# Mutating a minibinder against a bacterial Ig-like domain-containing protein

The target is a bacterial Ig-like domain-containing protein from Planococcaceae.

Target sequence: MLKMIALVISAFVLASCNTASPMSSLSEPSPEQQLLSTKEGLSLVLEKDNYTESPLVIATTITNDSIRDYGFGDYFYIEINKEGKWYILTHSDAVFINNPQLNDFGHVLAAGEKVDMHFSIEDLGIELAPGEYRLVKTFLAQQQPYYEISIAVPFSVD

Starting binder: MSKTTRRIIKLIRLILKEIKKNKDDEYEQLAYKVTLRNFVRRIAEGDLKELEKKALKAVDENDSETIEEQVKYAEEVEQ

The predicted pose of the binder on its target:
């Protein structure tokens, strides 16, 4: 009787994960410490606000409950909380490197509409260490008077 | 000077060109100024703190000549 040694497929698949480089935050606190998740009828809501490990993607819904249209794009940034203060950690700069017009406010969130947006942490080339973070998004009023609005939503990584 | 900082300084220069090019479009002016401010904040760290203050003020006041001077100064300091 022939002994068949079951060849367990050694899943040393050399799909080596690209090791994300650790990223330091800026040394100065963010200029805006008190950002809300709702402002001027715009709101930003995360599908999930607590992760047991660094997320690959942050799924969000942005709602416009105002009478104004707002311009926006794919640009976002992440801030980290250190001892009760927010510090800029990283930006989605790749949006601009591949955009020869250097303008990321060309999409419109019309009055009374909502949009689902997925923000890729993986595409930033980082892994978020355990900590407290917030995702920051900026919008521009589409009609005069023109102005900017930033909103932010906190999340945690264990 | 890091590779990331050099890239951001290049992007700042390109944004200043778009600000000049789009003088008559108030919405586009705001869009580029917000973008510029975000990039200026990225290069102003530590010994560049005074550059950040002047650059942000110049952005708020629509002073493209001062912004160009501050970008040029930052490149010289980081050499």
């Amino acid at each position: 009787m022939l002994k068949m040694i079951a060849l367990v497929i050694s899943a040393f698949v050399l799909a080596s994960c690209n090791t994300a480089s650790p990223m330091s935050s800026l040394s100065e606190p963010s200029p805006e410490q008190q950002l809300l998740s709702t402002k001027e009828g715009l709101s930003l809501v995360l599908e999930k606000d607590n992760y047991t490990e660094s997320p690959l993607v942050i799924a969000t819904t942005i709602t416009n409950d105002s009478i104004r249209d707002y311009g926006f794009g794919d640009y976002f940034y992440i801030e980290i909380n250190k001892e009760g203060k927010w510090y800029i950690l990283t930006h989605s700069d790749a949006v601009f490197i591949n955009n020869p017009q250097l303008n990321d406010f060309g999409h419109v969130l019309a009055a009374g509409e909502k949009v689902d947006m997925h923000f890729s942490i993986e595409d930033l080339g980082i892994e978020l260490a355990p900590g407290e973070y917030r995702l920051v998004k900026t919008f521009l009023a589409q009609q005069q008077p023109y102005y900017e609005i930033s909103i932010a939503v906190p999340f945690s990584v264990d | 000077m890091s590779k990331t900082t050099r890239r951001i300084i290049k992007l700042i220069r390109l944004i200043l060109k778009e600000i000049k090019k789009n003088k008559d479009d108030e919405y586009e002016q705001l869009a580029y100024k917000v973008t510029l401010r975000n990039f200026v904040r990225r290069i102003a760290e530590g010994d560049l703190k005074e550059l950040e203050k002047k650059a942000l003020k110049a952005v708020d006041e629509n002073d493209s000549e001062t912004i160009e001077e501050q970008v040029k100064y930052a490149e010289e300091v980081e050499q």

Every structure and change in binding described here comes from prediction, not measurement.

## Round 1: E26D/R41Q

Q: Binder Glu26 hydrogen-bonds to target Gln144 and touches Tyr146, while binder Arg41 rests against target Pro31. What does shortening both do?

A: The model makes binding less likely, so the starting design remains the parent. The binder shifts: Asp26 keeps only target Tyr146, Gln41 makes marginal contact, and binder Arg42 loses its salt bridge to target Asp93. Either mutation could be responsible.

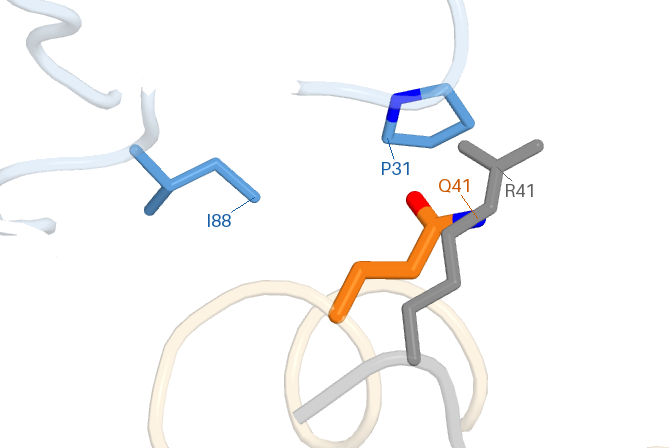
R41Q near target Pro31 and Ile88, with the old side chain gray, the new one orange and target residues blue. In every panel, a dashed line is a polar contact in that particular model; the discussion ignores those that don't recur across predictions.

## Round 2: V34N

Q: Binder Val34, on helix 2, lies against target Phe105 and Glu148. Can polar asparagine serve here?

A: By the model, this design is less likely to bind, and valine stays. Asn34 keeps both neighbors, but an amide probably suits the phenyl ring less than a hydrocarbon does.

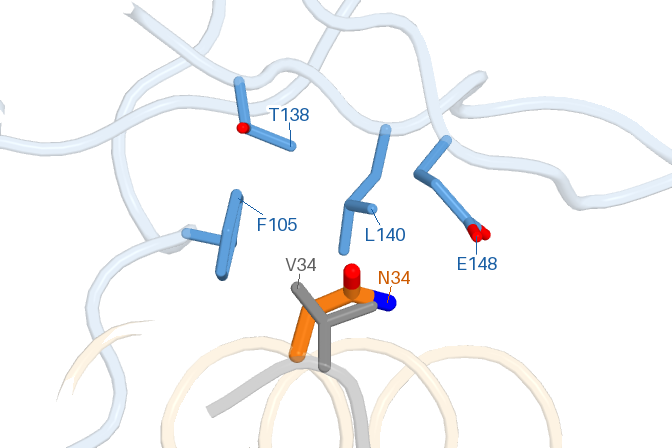
V34N among target Phe105, Thr138, Leu140 and Glu148.

## Round 3: E52K

Q: Binder Glu52, on helix 3, has no lasting target contact. What follows from reversing its charge?

A: Binding becomes more likely in the model, and E52K joins the parent. Lys52 takes over from binder Lys49 in a salt bridge with target Glu28. Replacing a negative charge with a positive one near that acid plausibly explains the gain.

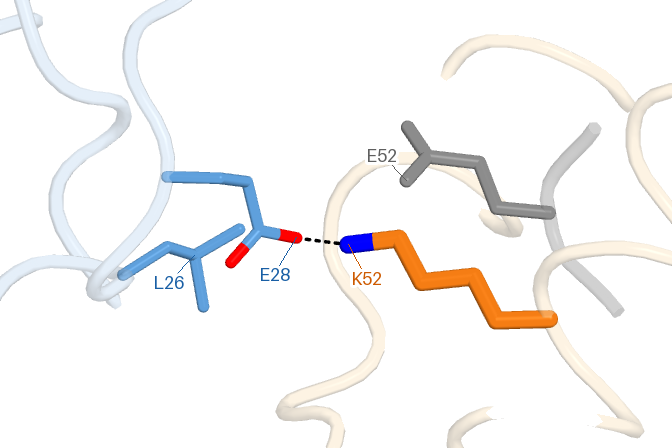
E52K beside target Leu26 and Glu28.

## Round 4: R37H

Q: Binder Arg37, on helix 2, forms a salt bridge with target Glu148. How does histidine compare?

A: The mutant is far less likely to bind, by the model, and is dropped. His37 finds no stable partner. Shorter and mostly uncharged, it apparently cannot replace arginine's ion pair.

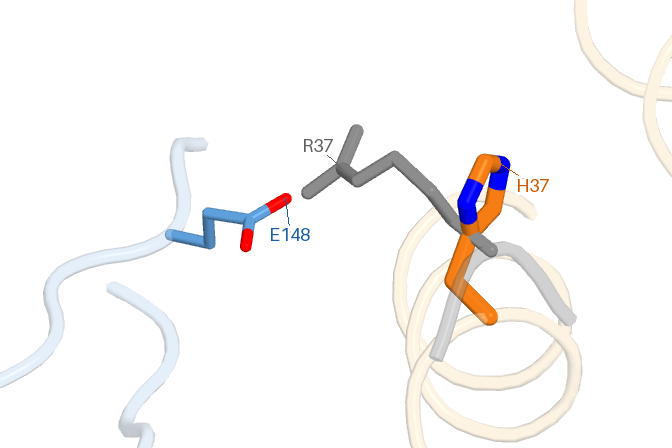
R37H with target Glu148.

## Round 5: L30H

Q: Binder Leu30, on helix 2, nestles against target Leu140, Tyr146 and Tyr147. What happens with histidine there?

A: The predicted chance of binding falls, so leucine stays. His30 still meets target Leu140 and Tyr146 but loses Tyr147. This largely hydrophobic patch probably prefers leucine to a polar ring.

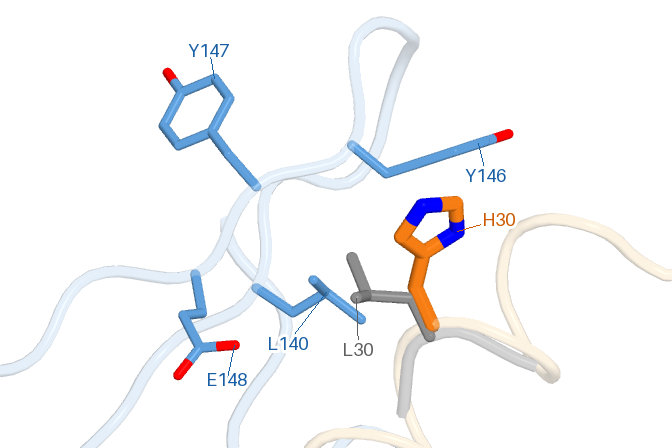
L30H among target Leu140, Tyr146, Tyr147 and Glu148.

## Round 6: A44I

Q: Binder Ala44 sits in a loop without consistent target contact. Does added bulk matter?

A: The model finds the design less likely to bind, and alanine is kept. Ile44 only grazes target Leu26, which does not explain the decline.

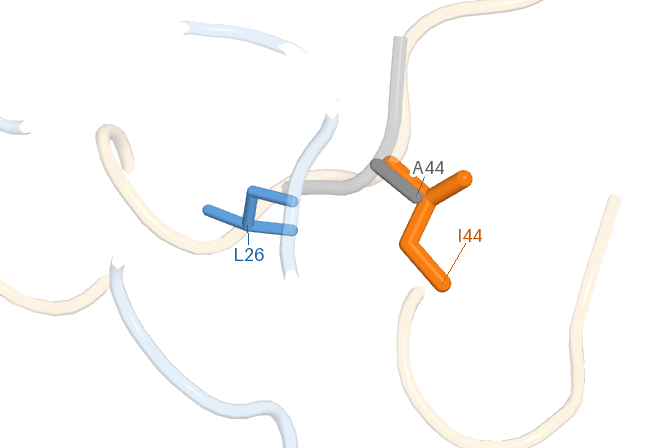
A44I near target Leu26.

## Round 7: E28K/R42Q

Q: On helix 2, binder Glu28 hydrogen-bonds to target Asn103. Binder Arg42 touches target Ile88, hydrogen-bonds to His91 and pairs with Asp93. What if both change?

A: Together they make binding more likely, by the model, and both enter the parent. The binder repositions, leaving Lys28 without a regular partner. Gln42 lies against target Thr90, His91 and Phe96 and hydrogen-bonds to the His91 backbone. On helix 1, binder Thr4 gains a hydrogen bond to target Asp93, and binder Ile8 reaches target Phe96. This fit may outweigh the lost salt bridge, though neither mutation can be credited alone.

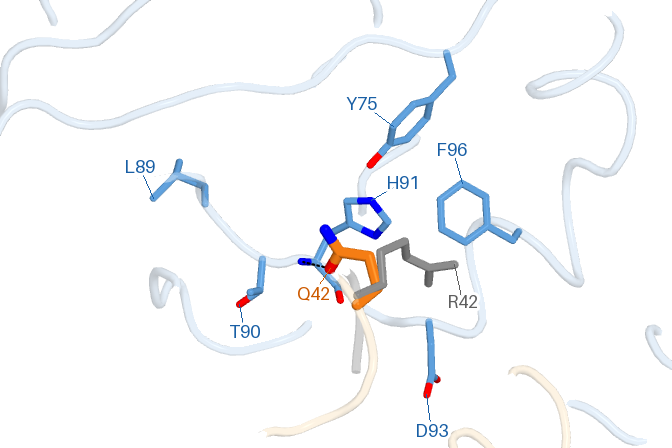
R42Q near target Thr90, His91, Asp93 and Phe96, with the old binder overlaid on the new pose.

## Round 8: L11A

Q: Binder Leu11, on helix 1, brushes target Phe96 and Ile97. What does trimming it do?

A: Modelled binding is about as likely as before, and the parent stands. Ala11 loses touch with the target and the pose moves. Target Asp93 trades its hydrogen bond with binder Thr4 for a salt bridge with binder Arg7, perhaps an even exchange.

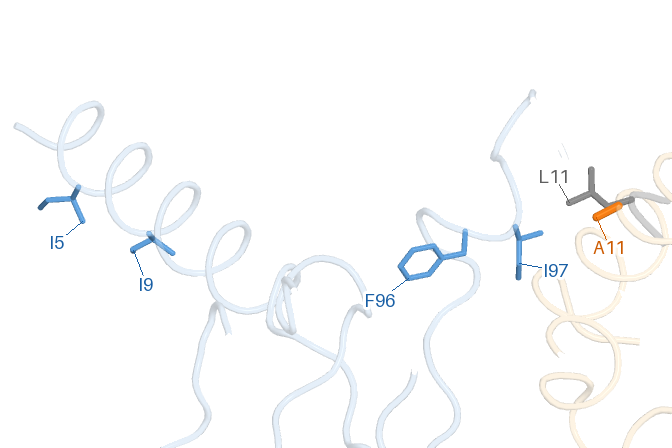
L11A with target Ile5, Ile9, Phe96 and Ile97.

## Round 9: L14K/N38F

Q: Binder Leu14 has no persistent target contact, while binder Asn38 touches target Tyr75. How do lysine and phenylalanine fare?

A: The model sees little difference in the chance of binding, so neither is kept. Lys14 stays off the interface, and Phe38 meets target Tyr75, Tyr77, His91 and Phe96. The two effects could be small or could cancel.

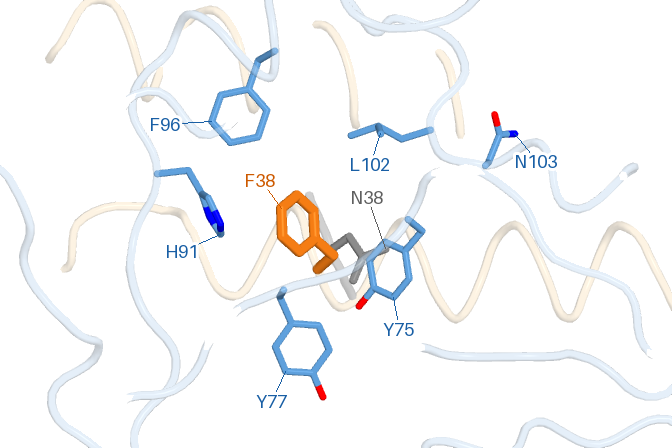
N38F among target Tyr75, Tyr77, His91 and Phe96.

## Round 10: N38F

Q: What if binder Asn38, on helix 2 against target Tyr75, is the only residue to change?

A: Predicted binding is again about as likely, and asparagine remains. Phe38 now touches target Tyr75, Tyr77, Asn103 and Thr138. Its partners differ between the two rounds, suggesting that the ring has no single snug pocket.

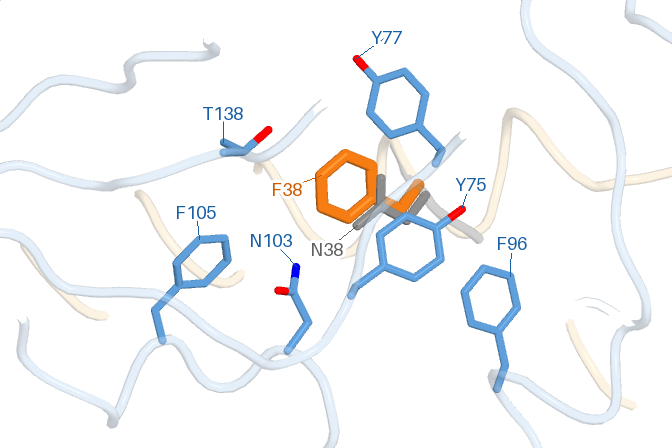
N38F among target Tyr75, Tyr77, Asn103 and Thr138.

## Round 11: S64A

Q: Binder Ser64, on helix 4, lies away from the target. Does alanine alter anything?

A: The computed likelihood of binding holds level, leaving the parent unchanged. Ala64 is also out of contact, which probably explains why.

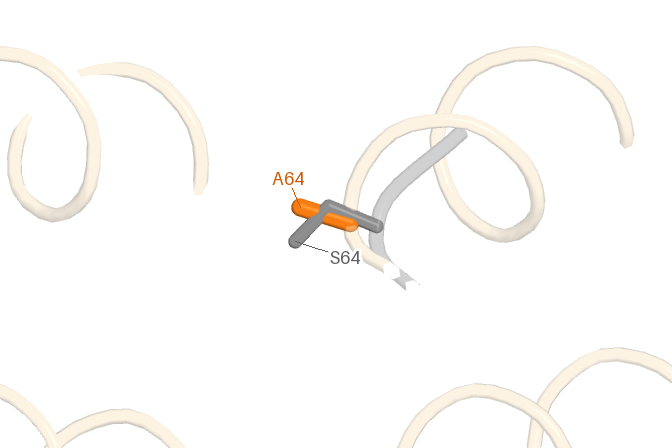
S64A, with no target residue near enough to draw.

## Round 12: K49R

Q: Binder Lys49, on helix 3, skims target Ser27 and Glu28. What does arginine bring?

A: The design is about equally likely to bind, by the model, and is set aside. Arg49 has the same charge and the same faint contacts, so the two seem interchangeable.

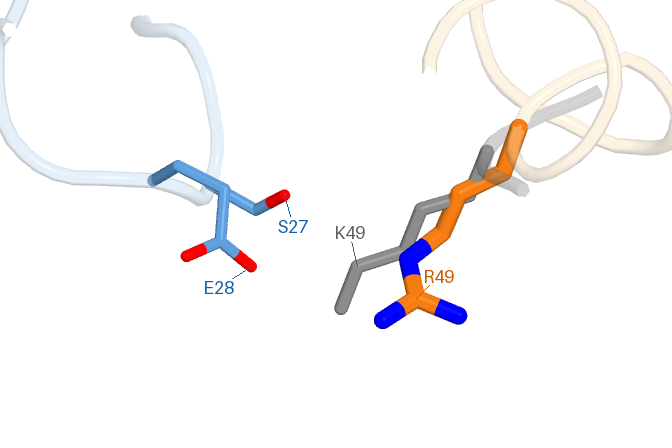
K49R beside target Ser27 and Glu28.

## Round 13: V34I

Q: Binder Val34 now contacts target Phe105, Thr138 and Glu148. What does one more carbon do?

A: Binding is neither more nor less likely in the model, and valine stays. Ile34 keeps those neighbors and adds target Leu140. Taken with V34N, this suggests that nonpolar character matters more than exact size.

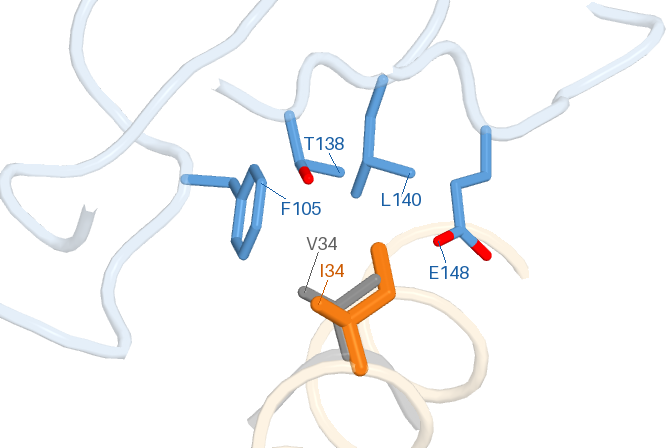
V34I among target Phe105, Thr138, Leu140 and Glu148.

## Round 14: K10A/Q42E

Q: Binder Lys10 lacks a regular target partner, while binder Gln42 touches target Thr90, His91 and Phe96. What comes of alanine and glutamate at these positions?

A: The pair is predicted to be less likely to bind and is discarded. Ala10 stays off the interface. Glu42 hydrogen-bonds to target His91 but loses the backbone bond, Thr90 and Phe96, and sits near target Asp93. Repulsion between the acids is a plausible cause, although K10A may contribute.

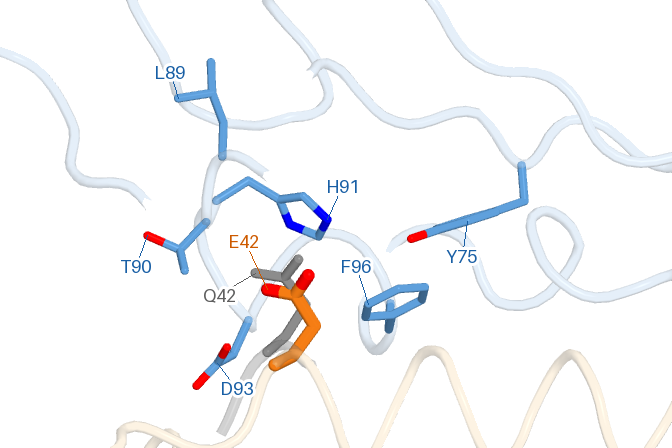
Q42E near target Thr90, His91, Asp93 and Phe96.

## Round 15: L11V/Y32F

Q: Binder Leu11 lightly touches target Phe96 and Ile97, and binder Tyr32 has no settled contact. What if both become slightly smaller?

A: By the model, binding grows less likely, so the parent is retained. Val11 meets target Ile97 and Phe32 meets target Leu102, but the binder shifts, losing its Thr4 hydrogen bond and Ile8 packing. L11A tolerates some of the same losses, so the cause is uncertain.

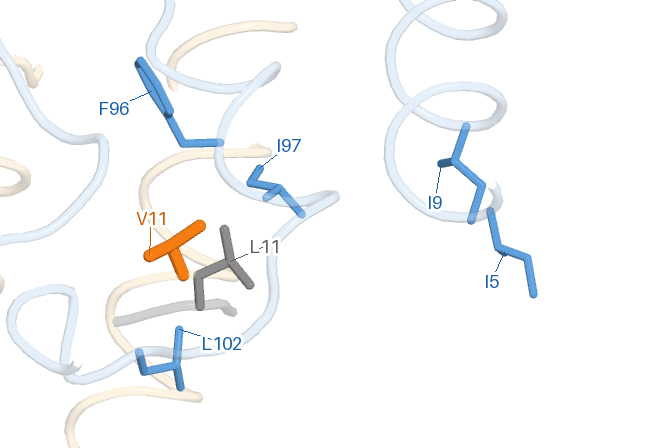
L11V with target Phe96, Ile97 and Leu102.

## Round 16: E45A

Q: Binder Glu45, in a loop, hydrogen-bonds to target Ser27. How does alanine do?

A: It lowers the predicted likelihood of binding and is not adopted. Ala45 cannot make that side-chain bond, which probably helps secure the loop. Binder Ile8 also parts from target Phe96.

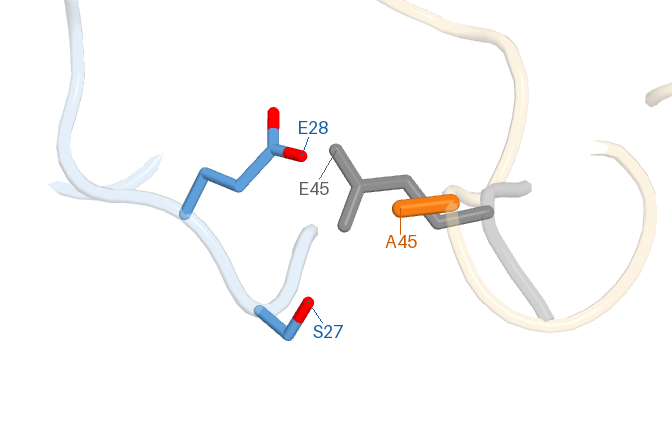
E45A near target Ser27 and Glu28, with the old binder overlaid on the new pose.

## Round 17: F39Y

Q: Binder Phe39, on helix 2, leans on target Phe96 and Asn103. What does adding a hydroxyl do?

A: The model rates binding about as likely, and phenylalanine stays. Tyr39 keeps only target Phe96, while binder Thr35 and Asn38 gain hydrogen bonds to target Asn103, possibly compensating.

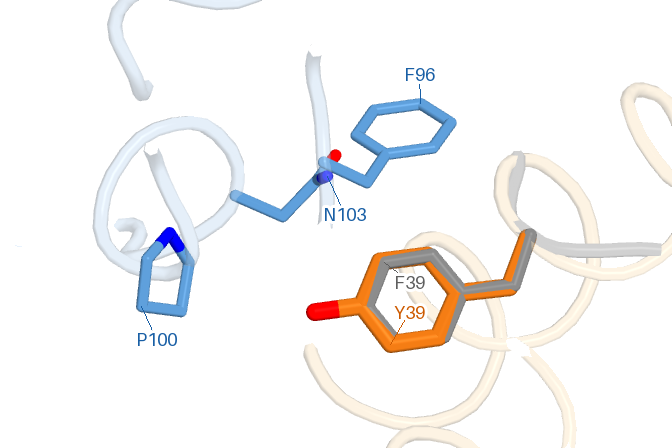
F39Y beside target Phe96, Pro100 and Asn103.

## The resulting design

The best design overall carries E28K/R42Q/E52K and, by the model, is far more likely to bind than the starting binder.

Final binder: MSKTTRRIIKLIRLILKEIKKNKDDEYKQLAYKVTLRNFVRQIAEGDLKELKKKALKAVDENDSETIEEQVKYAEEVEQ

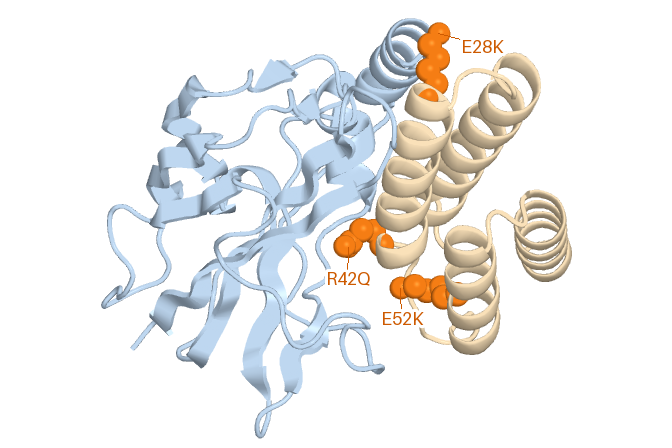
The final complex, with the target pale blue, the binder pale orange and the mutated side chains as orange spheres.

## What this target wants from a binder

Helix 2 carries most of the modelled interface. The predictions favor nonpolar side chains against the target's Phe105, Leu140 and Tyr146 patch: leucine at binder position 30, and valine or isoleucine at 34. Binder Tyr27 also packs and hydrogen-bonds there, though it is untested. The strongest preference is for binder Arg37, whose long, positive side chain reaches target Glu148.

Around this core, the predictions favor binder Glu45 bonding to target Ser27, binder Lys52 pairing with target Glu28, and neutral binder Gln42 at the target's His91 backbone, tested only alongside binder Lys28. Either phenylalanine or tyrosine suits binder position 39 against target Phe96.

They argue against polar residues at binder positions 30 and 34, histidine at 37, isoleucine at 44, alanine at 45 and probably an acid at 42. Extra packing at 34 or 38 brings no predicted gain by itself.